# Side-chain changes in a minibinder against FlgN

The target is the FlgN protein from Planctomycetota.

Target sequence: MNCQLLASKIQQLQPESSTQDIARLCLLLSNVSEKLDELQDERNLRAAWSEVGLKLQAATDQHAAMTEELEELASSDPEQFSRDQIWVLIRAIKVQSQVLQMYVGQPALDV

Starting binder sequence: SPEKEKVKELKKEISSLEELFDERIEEYKKAGSEAGKAKAEALADIKKEYFGFIKRIFEILKIALN

Computed backbone of the complex, before any changes:
């Protein structure tokens, strides 16, 4: 199965999804499935899609929450930040790194 | 300080990740298919959004840790 067919099936299952959301979901599905041909089976597709959809929602929610926290910190003087505030920013970078790793996947994954 | 050490570690991690994104985007573009193009565009959009945010945080940390 190629990504065009996969994107078409995703759009059929979730017709309200934006083109951007479908593309991100396709990217995540191809990263978690070692064999895209297994996704021709609707049960396999639904299982993989459910798992990836939860990860995508979690990533989006975390990014939004971190953006709000950063905006609050940015309204104050960084030279006066406490140790705890500095560690909030450090943890924010680590969380974003983990999300980025989810999108880029492992080397040598199928296209 | 432990904060400065962690920031240095994260800079290396983020730099390596940005290189991997650039490499993967080019791999998808080189494939020449519509699917490869869509994946490259998705990664490019994610790169712009997330690395921009991370670079803002590093700039703030540079000031805070002086």
């Amino acid at each position: 199965m190629n990504c065009q067919l996969l994107a078409s099936k995703i759009q059929q299952l979730q017709p309200e999804s934006s083109t951007q959301d479908i593309a991100r979901l396709c990217l995540l599905l191809s990263n978690v499935s070692e064999k895209l041909d297994e996704l021709q089976d609707e049960r396999n597709l639904r299982a993989a899609w459910s798992e990836v959809g939860l990860k995508l929602q979690a990533a989006t929610d975390q990014h939004a929450a971190m953006t709000e926290e950063l905006e609050e910190l940015a309204s104050s003087d960084p030279e006066q930040f406490s140790r705890d505030q500095i560690w909030v920013l450090i943890r924010a970078i680590k969380v974003q790194s983990q999300v980025l790793q989810m999108y880029v996947g492992q080397p040598a994954l199928d296209v | 300080s432990p904060e400065k050490e962690k920031v240095k570690e994260l800079k290396k991690e983020i730099s390596s990740l940005e290189e991997l994104f650039d490499e993967r985007i080019e791999e998808y573009k080189k494939a020449g298919s519509e699917a490869g193009k869509a994946k490259a565009e998705a990664l490019a959009d994610i790169k712009k959004e997330y690395f921009g945010f991370i670079k803002r945080i590093f700039e703030i940390l540079k000031i805070a840790l002086n």

All structures and binding outcomes described here are computed predictions, not measurements.

## Design 1

Changing binder Phe58 to Leu and Ala64 to Glu has no predicted effect on binding. Both sit in helix 2. Leu58 keeps the ring's contact with target Ile93. Glu64 leaves target Pro78 and Ile86 but meets Gln80 and hydrogen-bonds to the Phe81 backbone, perhaps an even trade. The starting design is retained.

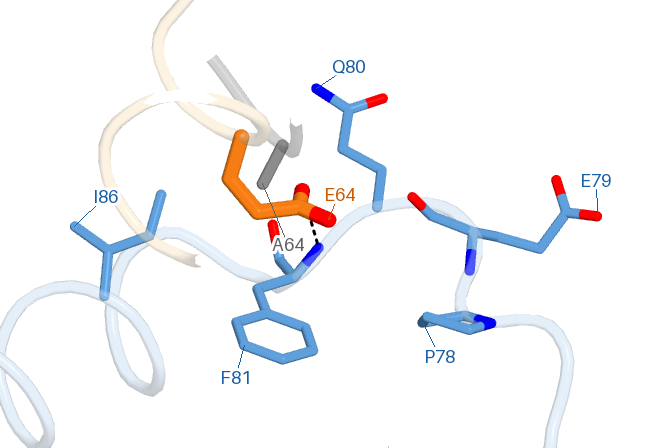
Binder Ala64 to Glu, with the old side chain gray, the new one orange, and target residues including Pro78, Gln80, Phe81 and Ile86 blue. Throughout, dashed lines are the polar contacts of just the one model drawn; the discussion ignores those that don't recur across predictions.

## Design 2

Leu20 to Glu with Ile57 to Ala is predicted to leave the binder better able to bind FlgN. In helix 1, Glu20 stays against target Val104 and adds a hydrogen bond to Gln106. In helix 2, Ala57 gives up target Leu70 and Leu89 but keeps Ile93, while binder Phe53 and Ile60 newly reach target Ala92 and Ala74, respectively. The smaller side chain may let the helix settle closer, though this design cannot separate the changes. Both are carried forward.

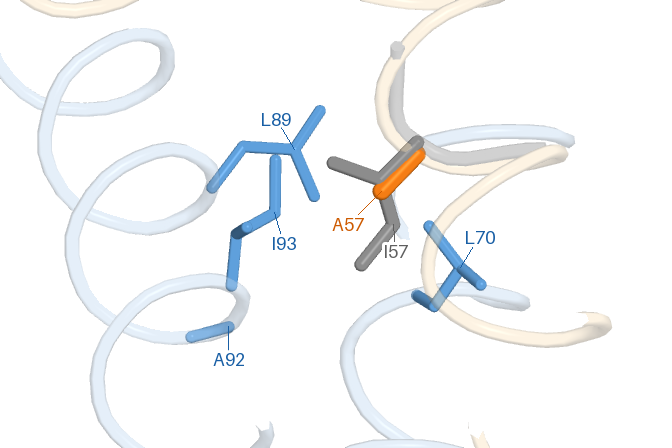
Binder Ile57 to Ala beside target Leu70, Leu89, Ala92 and Ile93.

## Design 3

With Leu17 to Ile and Glu20 to Pro, we would expect binding on par with the best design so far. Ile17 meets target Ser97, Leu100 and Gln101, as leucine does. Pro20 loses the hydrogen bond to target Gln106 and only grazes Val104, suggesting that this position contributes little. Neither change is kept.

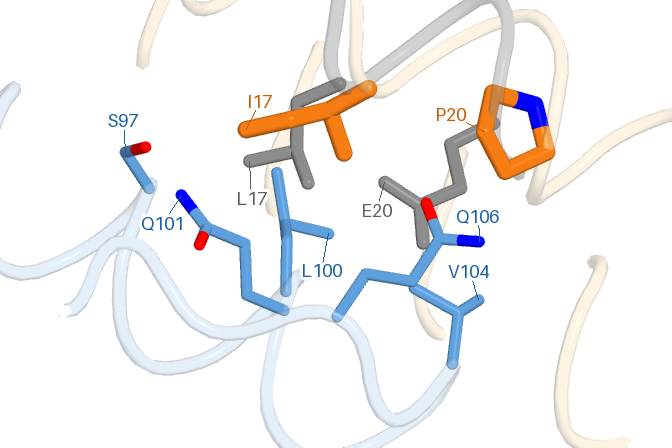
Binder Leu17 to Ile and Glu20 to Pro beside target Ser97, Leu100, Gln101, Val104 and Gln106.

## Design 4

Checked computationally, Glu20 to Leu with Phe53 to Asn looks like an even exchange. Leu20 retains only target Val104. In helix 2, Asn53 replaces the ring's broad contact with hydrogen bonds to target His63 and Thr67, while still touching Leu70. These polar bonds may offset the lost packing. The pair is set aside.

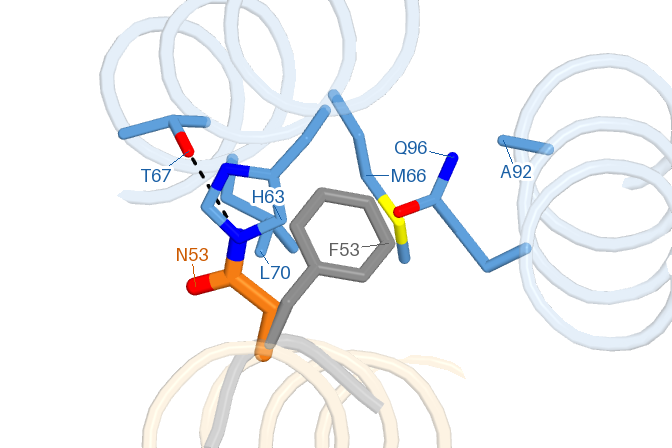
Binder Phe53 to Asn beside target His63, Met66, Thr67 and Leu70.

## Design 5

In the modelled complex, the Phe21 to Val variant binds about as favorably as the best design so far. From helix 1, valine still reaches target Leu100 and Val104, so a smaller hydrophobic group appears sufficient for this patch. Phe21 stays.

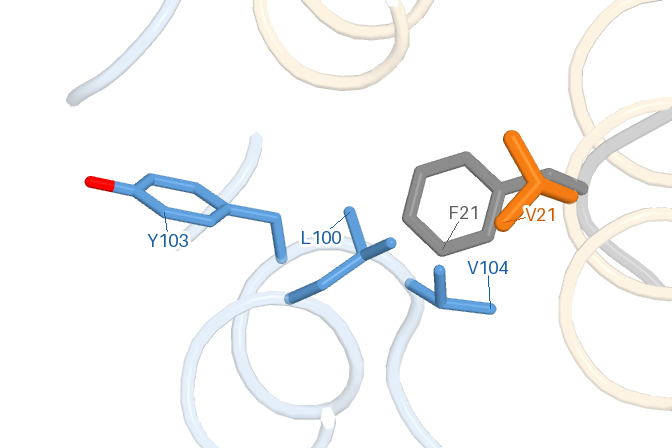
Binder Phe21 to Val beside target Leu100, Tyr103 and Val104.

## Design 6

Glu20 to Leu with Lys29 to Glu is predicted to be neutral for binding. Leu20 keeps target Val104 and loses Gln106, while position 29 in helix 1 has no lasting target contact in either form. Since restoring leucine seems to cost nothing, Ala57 is the likelier source of the gain in design 2. Neither change is adopted.

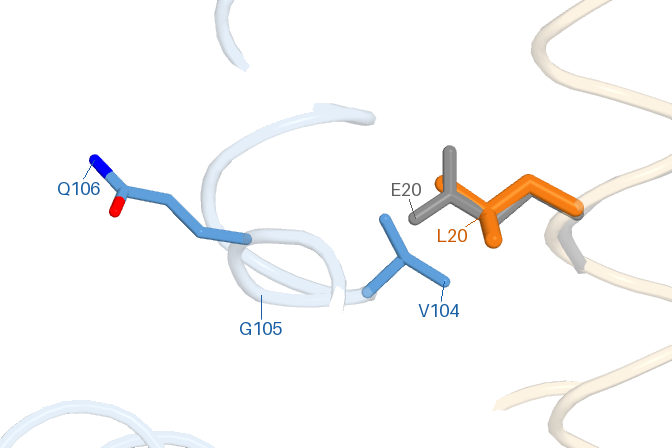
Binder Glu20 to Leu beside target Val104, Gly105 and Gln106.

## Design 7

Phe53 to Val with Ala64 to Ile has no computed effect on binding. Val53 holds target His63, Met66 and Leu70 but loses Thr67, Ala92 and Gln96. Ile64 keeps target Phe81 and Ile86 but loses Pro78. The remaining hydrophobic contacts seem adequate, and the best design so far is unchanged.

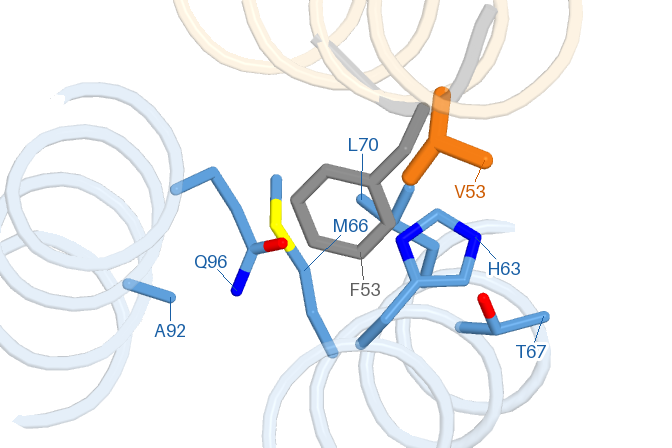
Binder Phe53 to Val beside target His63, Met66, Leu70 and Gln96.

## Design 8

Ala57 to Tyr with Phe58 to Leu is predicted to leave the binder less able to bind FlgN. Tyr57 meets target Leu70 and Leu89 in place of Ile93, and binder Glu49 loses its hydrogen bond to target His63. Leu58 still touches target Ile93 and is tolerated in design 1, so suspicion falls on the tyrosine, whose bulk may hold the helices apart. Both changes are dropped.

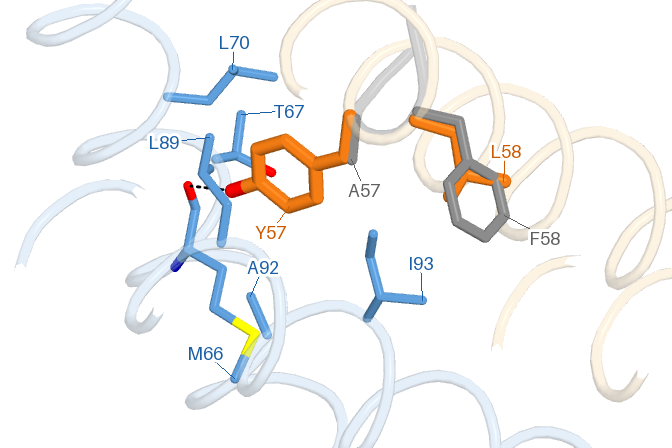
Binder Ala57 to Tyr and Phe58 to Leu beside target Leu70, Leu89, Ala92 and Ile93.

## Design 9

For Lys39 to Leu, we would expect much stronger binding than with the best design so far. Early in helix 2, the lysine lies against target Cys3 and Leu27 and hydrogen-bonds to Ser30. Leucine forfeits that bond, keeps the other contacts and adds target Ala23 and Leu109. This largely nonpolar site probably suits a side chain that can be buried without stripping water from a charge.

The target's C-terminal tail also engages helix 1. Binder Arg24 moves from target Val104 to Ala108, and binder Tyr28 touches target Ala108 and hydrogen-bonds to the Leu109 backbone. Leu39 is carried forward.

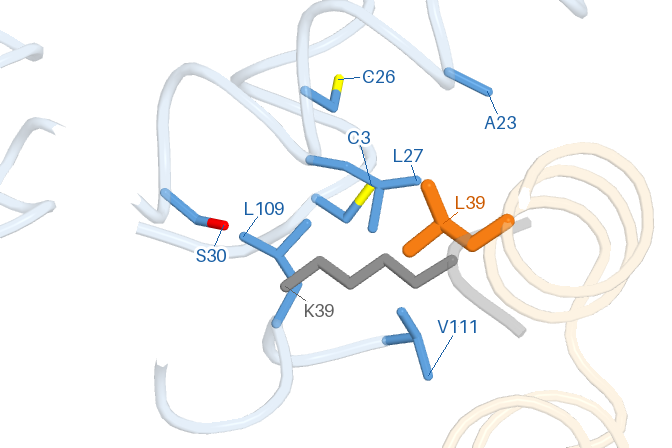
Binder Lys39 to Leu beside target Cys3, Ala23, Leu27, Ser30 and Leu109.

## Design 10

Assessed by computation, Lys6 to Leu looks like neither a gain nor a loss. Near the start of helix 1, either side chain rests against target Trp87 and Ile90, although binder Glu3 now loses its hold on that tryptophan. Lysine's hydrocarbon stem may already supply what this surface needs. Lys6 stays.

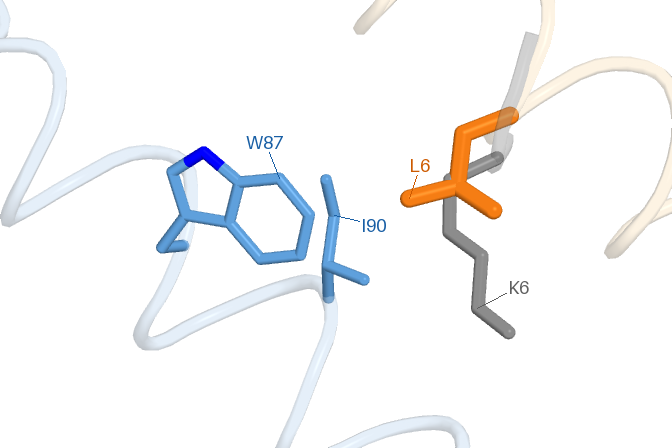
Binder Lys6 to Leu beside target Trp87 and Ile90.

## Design 11

In the modelled complex, the variant with Ser33 to Ile and Ala57 to Phe binds far less favorably than the best design so far. In the binder's loop, Ile33 touches target Val111 but cannot make serine's hydrogen bond to its backbone. Phe57 adds target Leu89 and Ala92 to Ile93, yet binder Glu49 and Phe53 both lose target His63. Crowding at position 57 would agree with design 8, though the lost loop bond may also matter. Neither change is kept.

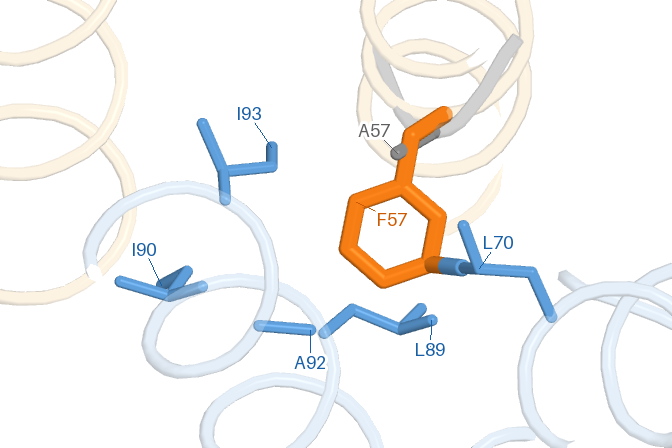
Binder Ala57 to Phe beside target Leu70, Leu89, Ala92 and Ile93.

## Design 12

Arg24 to Glu with Phe53 to Tyr is computed to be neutral for binding. Position 24 trades target Ala108 and a hydrogen bond to the Gln106 backbone for Val104 and a bond to the Gly105 backbone. Tyr53 keeps all of phenylalanine's partners, as suits so similar a ring. The pair is set aside.

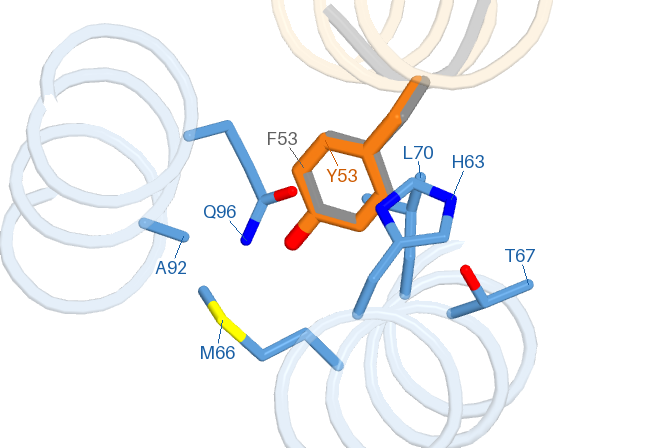
Binder Phe53 to Tyr beside target His63, Met66, Leu70 and Gln96.

## Design 13

Phe21 to Tyr with Asp45 to Glu has no predicted effect on binding. Tyr21 keeps target Leu100 and Val104 and adds a hydrogen bond to the Leu100 backbone. In helix 2, Glu45 loses aspartate's bond to target Gln20 and merely brushes that residue and target Arg24. Gain and loss may cancel, or both may be small. Neither change is adopted.

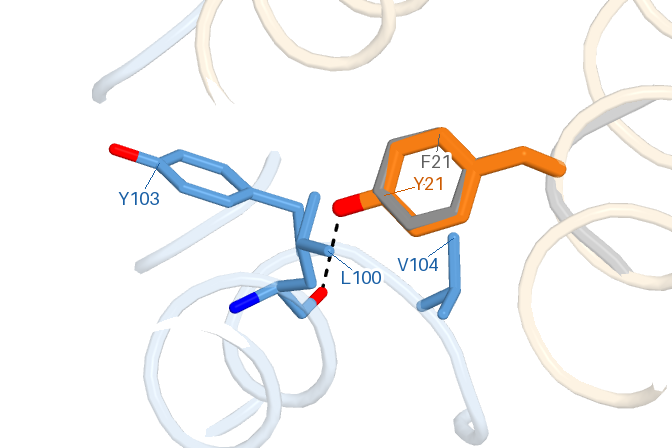
Binder Phe21 to Tyr beside target Leu100, Tyr103 and Val104.

## Design 14

Ile63 to Lys is predicted to leave the binder just as able to bind FlgN. Near the end of helix 2, either residue leans on Pro78 in a target loop, lysine presumably using its carbon chain. Ile63 stays.

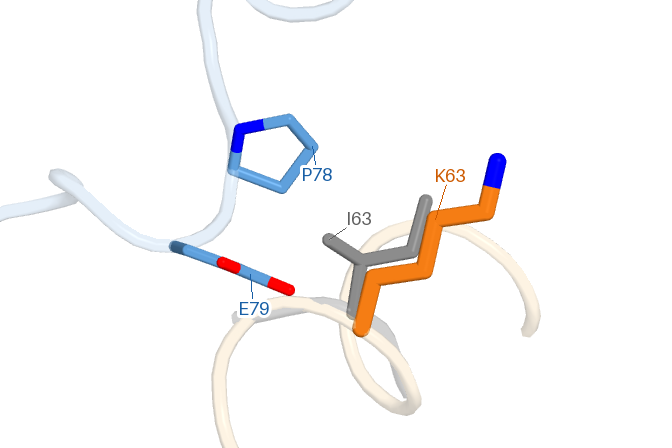
Binder Ile63 to Lys beside target Pro78 and Glu79.

## Design 15

For Glu13 to Trp, expected binding is level with the best design so far. This helix 1 glutamate forms a salt bridge with target Lys94 and hydrogen bonds to Ser97 and Gln101. Tryptophan instead lies against the latter pair, and its broad surface may compensate for the lost bonds. Glu13 is retained.

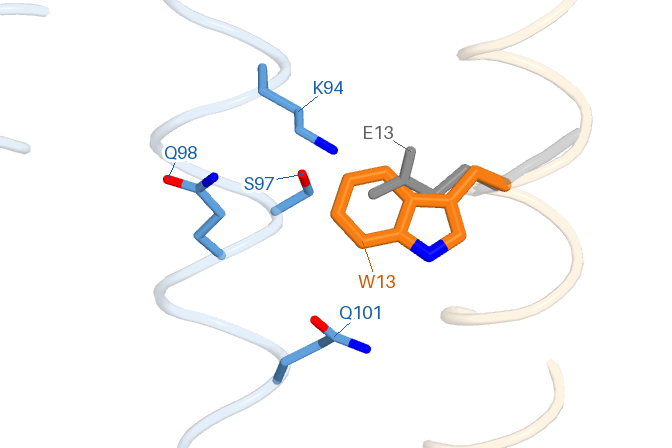
Binder Glu13 to Trp beside target Lys94, Ser97 and Gln101.

## Design 16

Checked computationally, Phe53 to Tyr with Arg56 to Phe appears to make little difference. Tyr53 again preserves the ring's contacts. One turn along helix 2, Phe56 keeps target Leu70 and adds Ala74. The contacts do not explain why the extra packing brings no gain. Neither change is kept.

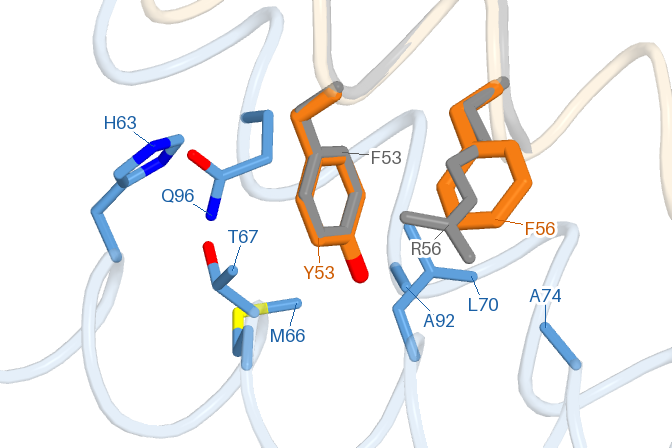
Binder Phe53 to Tyr and Arg56 to Phe beside target His63, Leu70, Ala74 and Gln96.

## Design 17

In the modelled complex, the Glu27 to Val variant binds about as favorably as the best design so far. Either side chain at this helix 1 position only skims target Ala108, so its chemistry probably matters little. Binder Glu27 stays.

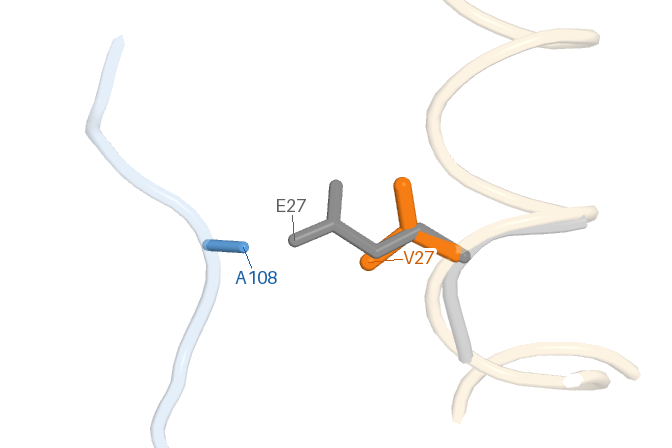
Binder Glu27 to Val beside target Ala108.

## Design 18

Tyr28 to Val with Ile46 to Trp is predicted to be strongly unfavorable for binding. Tyr28 lies against target Ala108, Leu109 and Val111 and hydrogen-bonds to the Leu109 backbone, whereas the short valine makes no lasting contact. In helix 2, Trp46 keeps target Arg24 and Tyr103 and adds Leu27, while binder Ala35 loses target Cys3 and Val111. Release of the tail, crowding by tryptophan, or both could be responsible. The pair is dropped.

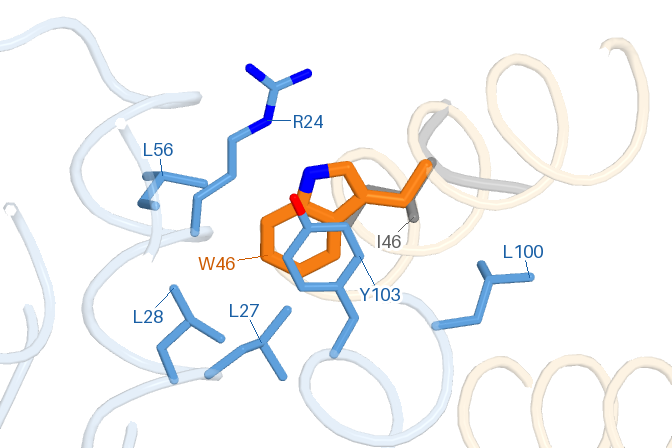
Binder Ile46 to Trp beside target Arg24, Leu27 and Tyr103.

## Design 19

Phe21 to Tyr with Tyr28 to Phe has an unfavorable predicted effect on binding. Tyr21 again bonds to the backbone of target Leu100. Phe28, lacking the hydroxyl, loses the hydrogen bond to target Leu109 and all its tail contacts, meeting target Leu27 instead. Because Tyr21 is tolerated in design 13, the missing hydroxyl is the likelier cause. Neither change is kept.

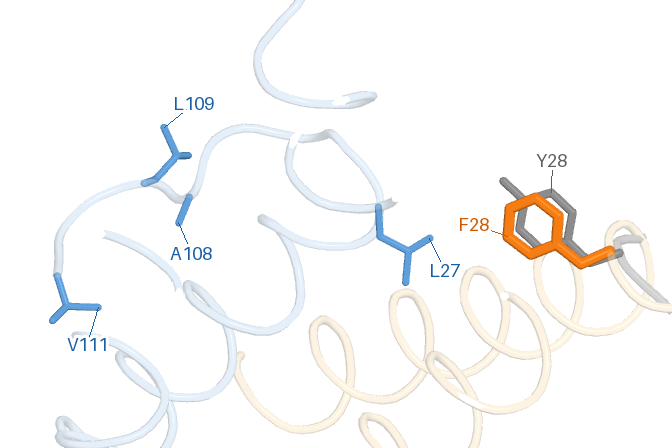
Binder Tyr28 to Phe beside target Leu27, Ala108, Leu109 and Val111.

## What FlgN wants from a binder

The best design overall is design 9, which carries Leu20 to Glu, Lys39 to Leu and Ile57 to Ala. It is predicted to bind far better than the starting design, and its interface is modelled with confidence.

Final binder sequence: SPEKEKVKELKKEISSLEEEFDERIEEYKKAGSEAGKALAEALADIKKEYFGFIKRAFEILKIALN

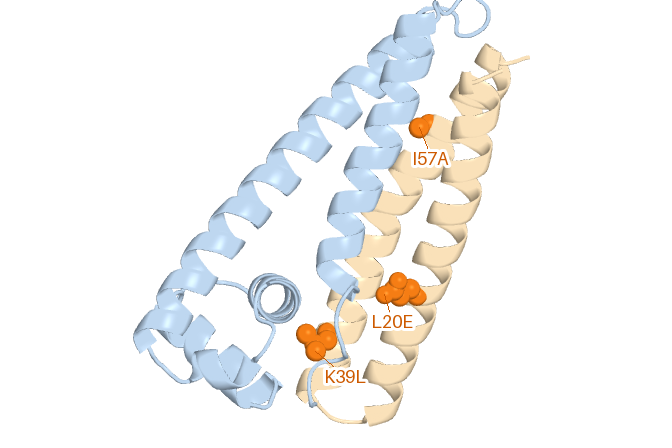
The final complex, with the target pale blue, the binder pale orange and the side chains that differ from the start as orange spheres.

The predictions most clearly favor leucine over lysine at binder position 39, facing target Cys3, Ala23, Leu27 and Leu109. They also appear to favor tyrosine at binder position 28, where ring and hydroxyl together hold the target's tail, and a small residue at 57, opposite target Ile93. Both of these inferences rest on paired changes.

Much of the remaining modelled interface is hydrophobic. Binder Leu10, Ile14, Tyr50, Ile54 and Leu61 line the target helix that bears Ile90, Ile93 and Leu100, while binder Ile60 meets target Leu70 and Phe81. No design varies these positions, so their preferences are untested. Binder positions 6, 13, 17, 20, 21, 53, 56, 63 and 64 accept alternatives without predicted gain, so an extra contact or hydrogen bond is not enough by itself.

The predictions argue against burying a charge at binder position 39, placing an aromatic ring at 57, or removing the ring or hydroxyl at 28. They also suggest caution with replacing Ser33 or enlarging Ile46, each tried only alongside another suspect change. The favored binder covers the nonpolar patch around target Leu27, holds the tail by its backbone and leaves room for the helices to pack closely.